# Fitting a minibinder to an MmcQ/YjbR protein

How does a small helical protein cover a patch of aromatic rings bordered by arginines and lysine? The rings invite nonpolar packing, while the rim offers charges and hydrogen bonds. Our target, an MmcQ/YjbR family DNA-binding protein from Hamadaea, possibly one domain of it, poses this problem to a 64-residue minibinder.

Target: MSDAQTARRLGLELPEAEDHSSAGFVQLRVRGKQFAWTFLDRAEPSGPREPEINVLAIRCTAADKQALLASDAEKFFTTDHYRGFPAILVRLAKVDDDELRELLIEGWRCQVPKKLAKEFDARHGA

Starting binder: MPAGLTWDEFYHRLVRRFNKMVEFGDDDEEDKRKLMQEIRYYLAHKNDEERIQILQIMLDDLAQ

Here is the predicted structure of the unmutated complex.
Amino acid sequence: MSDAQTARRLGLELPEAEDHSSAGFVQLRVRGKQFAWTFLDRAEPSGPREPEINVLAIRCTAADKQALLASDAEKFFTTDHYRGFPAILVRLAKVDDDELRELLIEGWRCQVPKKLAKEFDARHGA
Amino acid sequence: MPAGLTWDEFYHRLVRRFNKMVEFGDDDEEDKRKLMQEIRYYLAHKNDEERIQILQIMLDDLAQ
């Protein structure tokens, strides 16, 4: 079981990650690009969308999105507005910190040059 | 807005174009600029909070 504070901490461990979060809203960037952010949810069918701090959107490849959605619908989901967009919605309470770390690494990897990603992998994957 | 499209169809076309650029590594600056112009056009006319968030994320990516 994880949460937004943990997501911020884990994401900020990544090279060049920047915290652009505010109260009740996570936003993590690297090289000007967002790789993780709080989902905006609609509490009422016709009401406004508001931040849902317990759901984090994380950048991913289209292939990874398909695999994650098929793997566990309690952890991962998507919406109409996210259809075709390369990000996965993660229910933070349903994942542990190790899972969340791996998801954040992959989101960060989507947004950095391959050289930086390879340098990171050499230091942390070996 | 392209003739004959609803705002929903236009939004999803923008998302598809973005995803193709990301997936295939499109480095054509003209294609990026045109996509950014259309995204800004949508944002000037619509204020759905979730779509605004997604469209801004796309602009942040394309500007880099």

Nothing here is measured in a laboratory; every structure and outcome is computed. Each variant alters the working design, the best so far, and is compared with it. All substitutions are in the binder.

## The Phe85 patch and its rim

Q: What is predicted for binding with phenylalanine 18 to leucine, asparagine 19 to glycine and methionine 58 to glutamate?

A: Decline, and a steep one. The binder's Phe18 and Met58 both lie against target Phe85, and Asn19 hydrogen-bonds to the target's Gly84 backbone. The variant has no reliable placement. Losing a ring and bringing charge onto a nonpolar patch are both plausible causes.

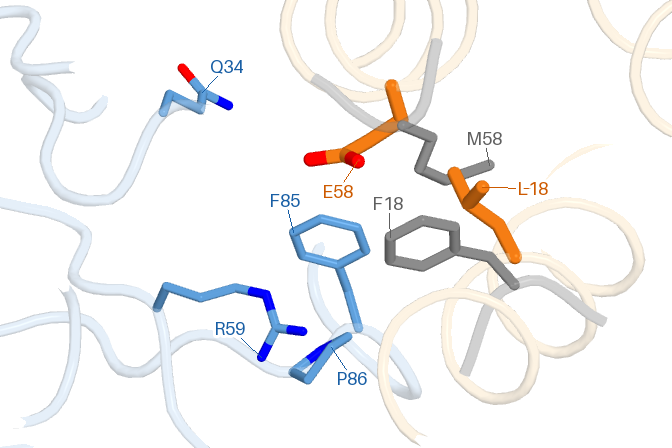
Leucine 18 and glutamate 58 near target Arg59, Phe85 and Pro86, with old side chains gray, new ones orange and target residues blue. Dashes in these pictures mark polar contacts in a single prediction; only those that persist from model to model count as bonds in the text.

Q: Is there any benefit from asparagine 19 to aspartate with aspartate 60 to phenylalanine?

A: None; the pair is a large predicted liability. Binder Asp60 forms a salt bridge with target Arg29 and a hydrogen bond with Gln34, whereas phenylalanine only grazes them. Position 19 loses its hydrogen bond too, so the blame cannot be apportioned.

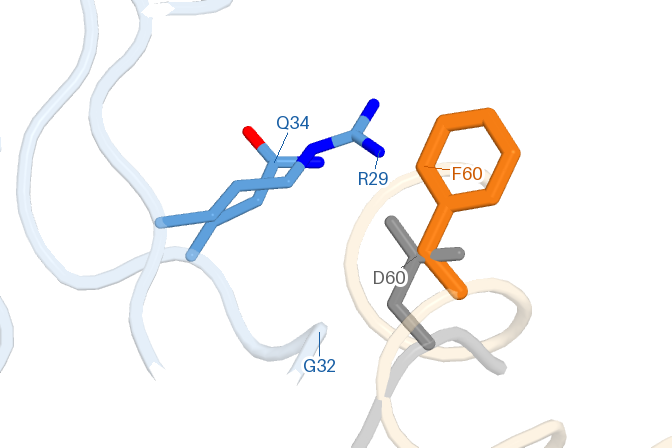
Aspartate 60 to phenylalanine beside target Arg29, Gly32 and Gln34.

Q: Were the binder to carry glutamine 53 to glutamate, isoleucine 57 to methionine and methionine 58 to tyrosine, how would it fare?

A: Likely far worse, with no dependable docking. The original residues line the binder's third helix, together covering target Trp37, Leu40 and Phe85. Added charge and bulk may disturb that fit.

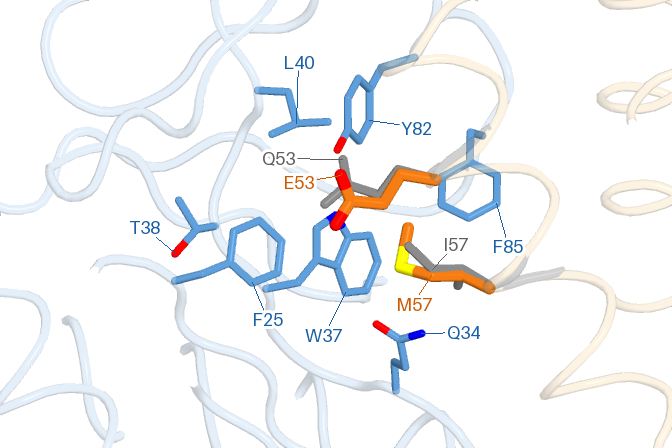
Glutamate 53 and methionine 57, overlaid on the earlier pose, near target Trp37, Leu40 and Phe85.

Q: Might alanine 3 to glycine with asparagine 19 to alanine bind more poorly?

A: No; it should bind better, and both substitutions enter the working design. Position 3 has no steady target contact either way. Ala19 gives up the hydrogen bond and just brushes target Gly84 and Pro86. Alanine's liking for helices may help, but the contacts do not explain the gain.

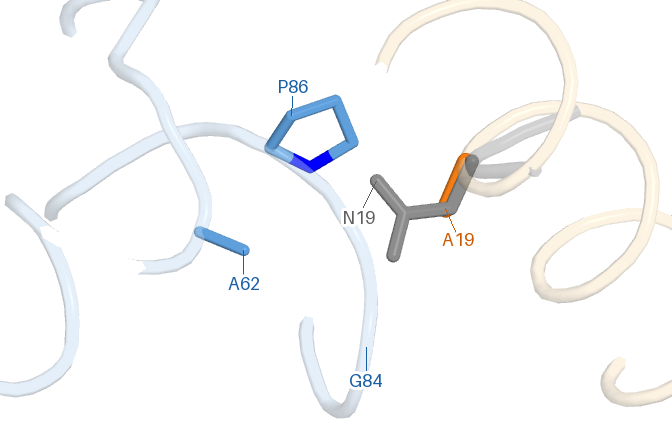
Asparagine 19 to alanine near target Gly84 and Pro86.

## The two contacting helices

Q: Do isoleucine 57 to valine, aspartate 60 to proline and glutamine 64 to methionine bring stronger binding?

A: No, predicted binding weakens sharply, and no convincing complex forms. Ile57 rests on target Gln34 and Trp37, and Gln64 on the stretch from Arg31 to Lys33. Proline is a natural suspect, since it cannot pair with target Arg29 and interrupts a helix's backbone hydrogen bonds.

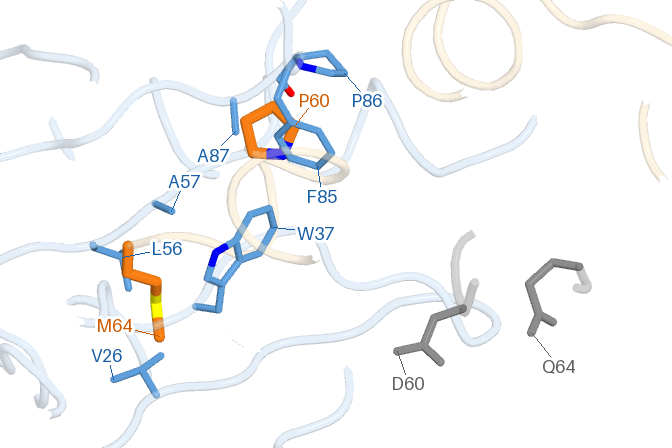
Proline 60 and methionine 64, overlaid on the earlier pose, with target Trp37, Phe85 and Pro86.

Q: With glutamine 53 to valine, isoleucine 57 to tryptophan and aspartate 60 to tyrosine, would the binder hold on more firmly?

A: No, much less firmly in the model, which cannot place it with confidence. Valine cannot supply Gln53's hydrogen bond to the target's Thr38 backbone, tryptophan may crowd target Trp37, and tyrosine lacks Asp60's charge.

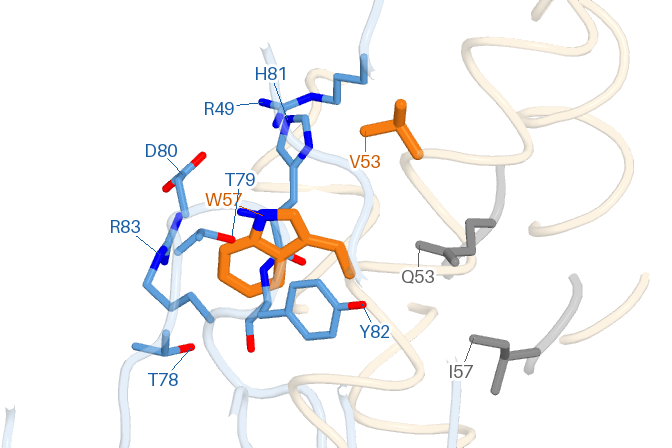
Valine 53 and tryptophan 57, overlaid on the earlier pose, with target Arg49, His81 and Tyr82.

Q: What verdict describes the expected effect of tyrosine 11 to proline with alanine 19 to serine?

A: Decline, again severe, with the binding position uncertain. Binder Tyr11 rests on target His81 and hydrogen-bonds to its backbone. Proline removes that side chain and may kink the first helix, though serine's share is unknown.

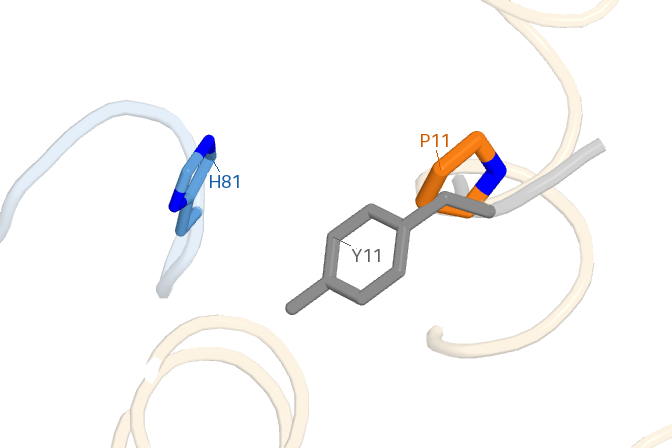
Tyrosine 11 to proline, overlaid on the earlier pose, beside target His81.

Q: Is anything gained from phenylalanine 18 to leucine, glutamate 50 to arginine and aspartate 61 to arginine?

A: Nothing; the predicted loss is large, and no trustworthy pose remains. Binder Glu50 and Asp61 pair with target Arg49 and Arg59, respectively. Reversing both charges probably turns attraction into repulsion, while leucine removes the ring covering target Phe85 and Pro86.

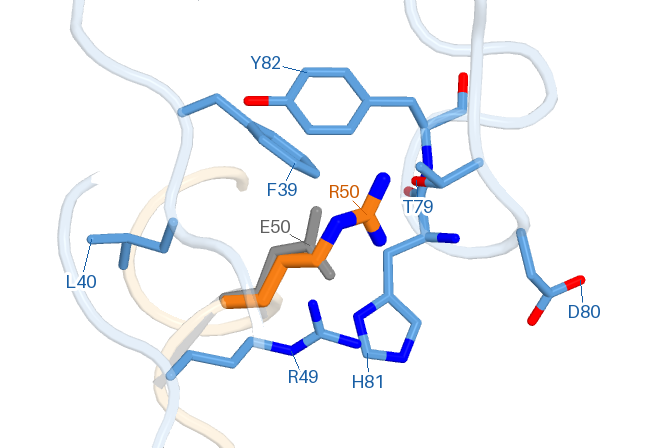
Glutamate 50 to arginine, overlaid on the earlier pose, near target Arg49, His81 and Tyr82.

## Around Arg49 and the aromatic core

Q: How would a binder carrying glutamate 49 to aspartate and glutamate 50 to aspartate fare?

A: Likely on par, so the working design stays. Binder position 49 hardly meets the target either way. The shorter Asp50 loses the packing on target Tyr82 and the hydrogen bond to His81, but keeps the Arg49 salt bridge and adds one with Arg42, perhaps an even trade.

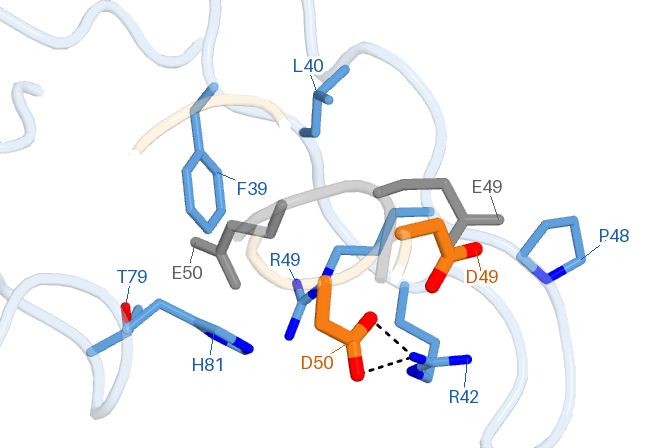
Aspartates 49 and 50 near target Arg42, Arg49 and His81.

Q: Should we expect poorer binding from phenylalanine 18 to aspartate with methionine 58 to valine?

A: Yes, far poorer binding is expected, without a settled complex. Both original residues cover target Phe85. Aspartate might seem suited to the target's nearby Arg59, but it offers little nonpolar surface, and valine has less reach than methionine.

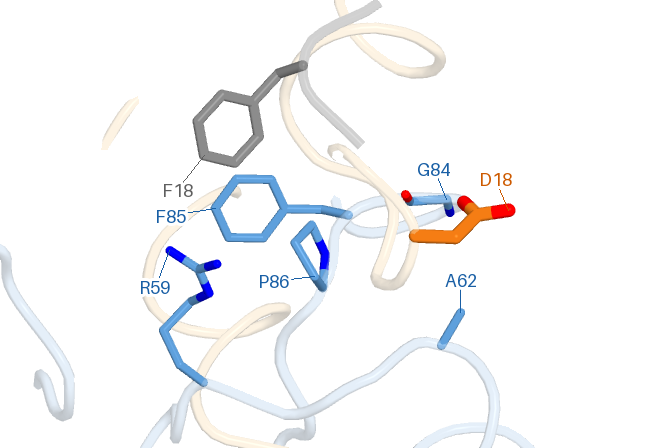
Phenylalanine 18 to aspartate, overlaid on the earlier pose, near target Arg59, Phe85 and Pro86.

Q: Does glutamine 53 to isoleucine with isoleucine 54 to phenylalanine strengthen binding?

A: No, modelled binding weakens greatly, and the pose becomes unreliable. Binder Ile54 nestles among target His81, Tyr82 and Phe85, where a ring may fit less comfortably. Isoleucine at 53 also cannot hydrogen-bond to the target's Thr38 backbone.

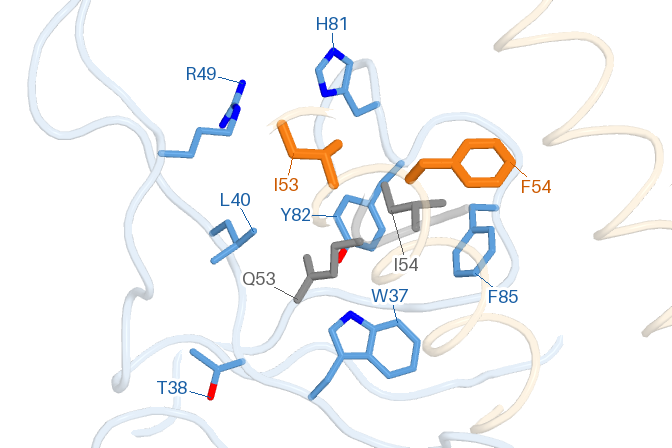
Isoleucine 53 and phenylalanine 54, overlaid on the earlier pose, among target Thr38, His81, Tyr82 and Phe85.

Q: Would glutamate 50 to alanine with glutamine 53 to tyrosine give a firmer hold?

A: No, the predicted hold is about the same, and neither is kept. Ala50 loses the salt bridge to target Arg49 and the hydrogen bond to His81. Tyr53 gives up the Thr38 bond but lies against target Phe25, Trp37 and Leu40 and hydrogen-bonds to Gln27 and Gln34. Binder Arg51 shifts from target His81 to Asp80. These gains and losses may cancel.

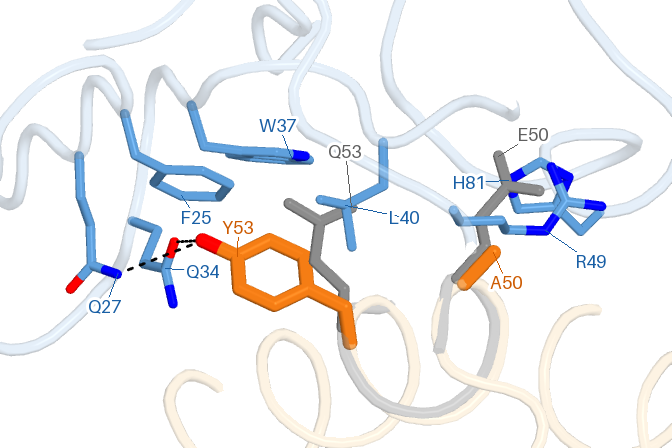
Tyrosine 53 and alanine 50 with target Phe25, Gln27, Trp37 and Arg49.

Q: What follows from alanine 19 to valine, glutamine 53 to glutamate and aspartate 61 to glycine?

A: Decline, predicted to be large, with no credible docking. Glycine forfeits Asp61's salt bridge to target Arg59 and hydrogen bond to Gln111. Glutamate cannot donate to the target's Thr38 backbone, and valine suits helices less than alanine does. Any of these could contribute.

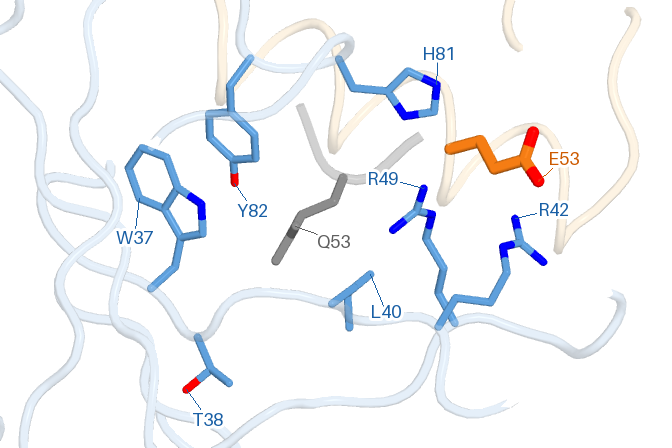
Glutamine 53 to glutamate, overlaid on the earlier pose, near target Trp37, Thr38 and Leu40.

## The His81 side

Q: Is there a benefit in histidine 12 to arginine, arginine 51 to threonine and isoleucine 54 to phenylalanine?

A: None; together they are a predicted liability. Arg12 gains a salt bridge with target Asp80 but sits near the like charge of Arg83. Phe54 keeps isoleucine's partners, yet Thr51 lets go of target His81, as does binder Tyr11, and Val15 leaves target Gly84. Uncovering His81 may be the main cost.

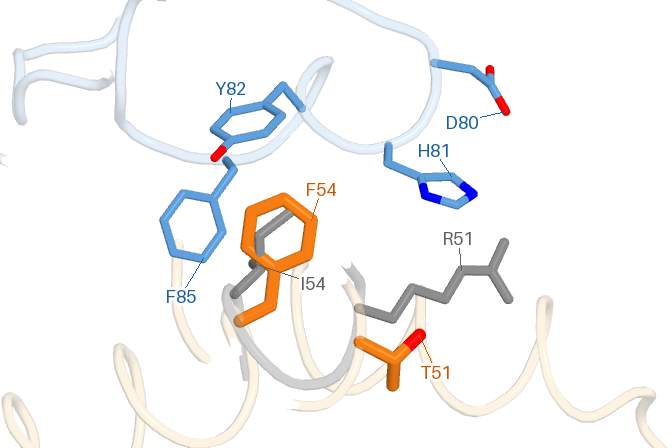
Phenylalanine 54 and threonine 51 near target His81, Tyr82 and Phe85.

Q: Were the binder given valine 22 to phenylalanine, glutamate 50 to arginine and arginine 51 to glutamate, how would it do?

A: Likely much worse, with its placement in doubt. Val22 only skims target Arg59. Swapping the neighbouring charges preserves net charge, but probably sets arginine against target Arg49 and disrupts position 51's hydrogen bond to His81.

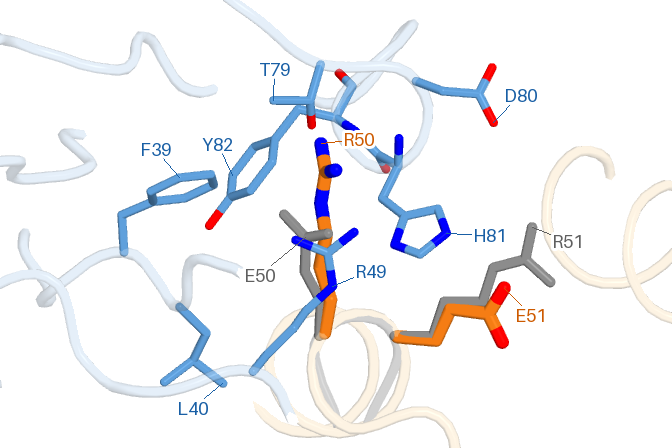
Arginine 50 and glutamate 51, overlaid on the earlier pose, near target Arg49, Asp80 and His81.

Q: Might phenylalanine 24 to alanine, glutamate 50 to glutamine and isoleucine 57 to valine weaken binding?

A: No; this variant should bind better, and it becomes the working design. Position 24 makes no steady target contact. Gln50 loses the salt bridge but retains its packing and its bond to target His81, adding contact with Phe39 and a hydrogen bond to the Leu40 backbone. An amide can donate where a carboxylate cannot, which may matter here. Val57 keeps target Gln34 and Trp37 and also touches Phe85. No substitution alone can claim the credit.

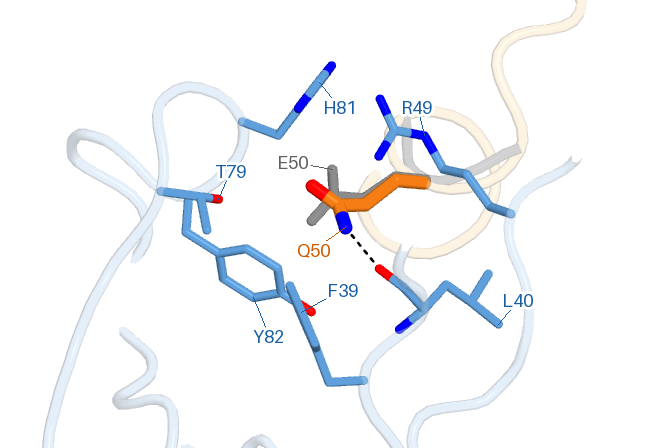
Glutamate 50 to glutamine among target Phe39, Leu40, Arg49 and His81.

## What the target asks for

The best design carries Gly3, Ala19, Ala24, Gln50 and Val57, and its confidently modelled interface is predicted to improve on the start.

Final binder: MPGGLTWDEFYHRLVRRFAKMVEAGDDDEEDKRKLMQEIRYYLAHKNDEQRIQILQVMLDDLAQ

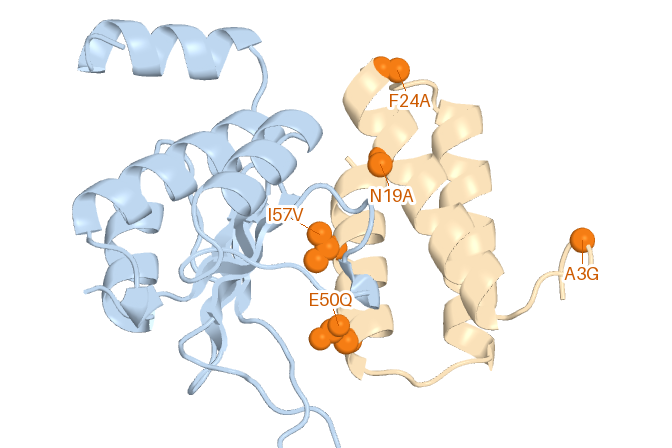
The final complex, target pale blue and binder pale orange, with side chains that differ from the start as orange spheres.

Because substitutions always come in groups, lessons about single positions are inferences. The predictions favor nonpolar cover for target Phe85 and its neighbours, from binder Val15, Phe18, Ile54, Val57 and Met58. They favor Tyr11 and Arg51 on target His81, His12 beside target Asp80 and Arg83, and acidic Asp48, Asp60 and Asp61 facing target Arg49, Arg29 and Arg59, respectively.

Binder positions 50 and 53 suit glutamines that reach the target's backbone, although aspartate at 50, or alanine there with tyrosine at 53, appears tolerable. Alanine suffices at 19. The predictions argue against prolines in the contacting helices, arginines facing the basic rim, and new charges or oversized rings in the aromatic core.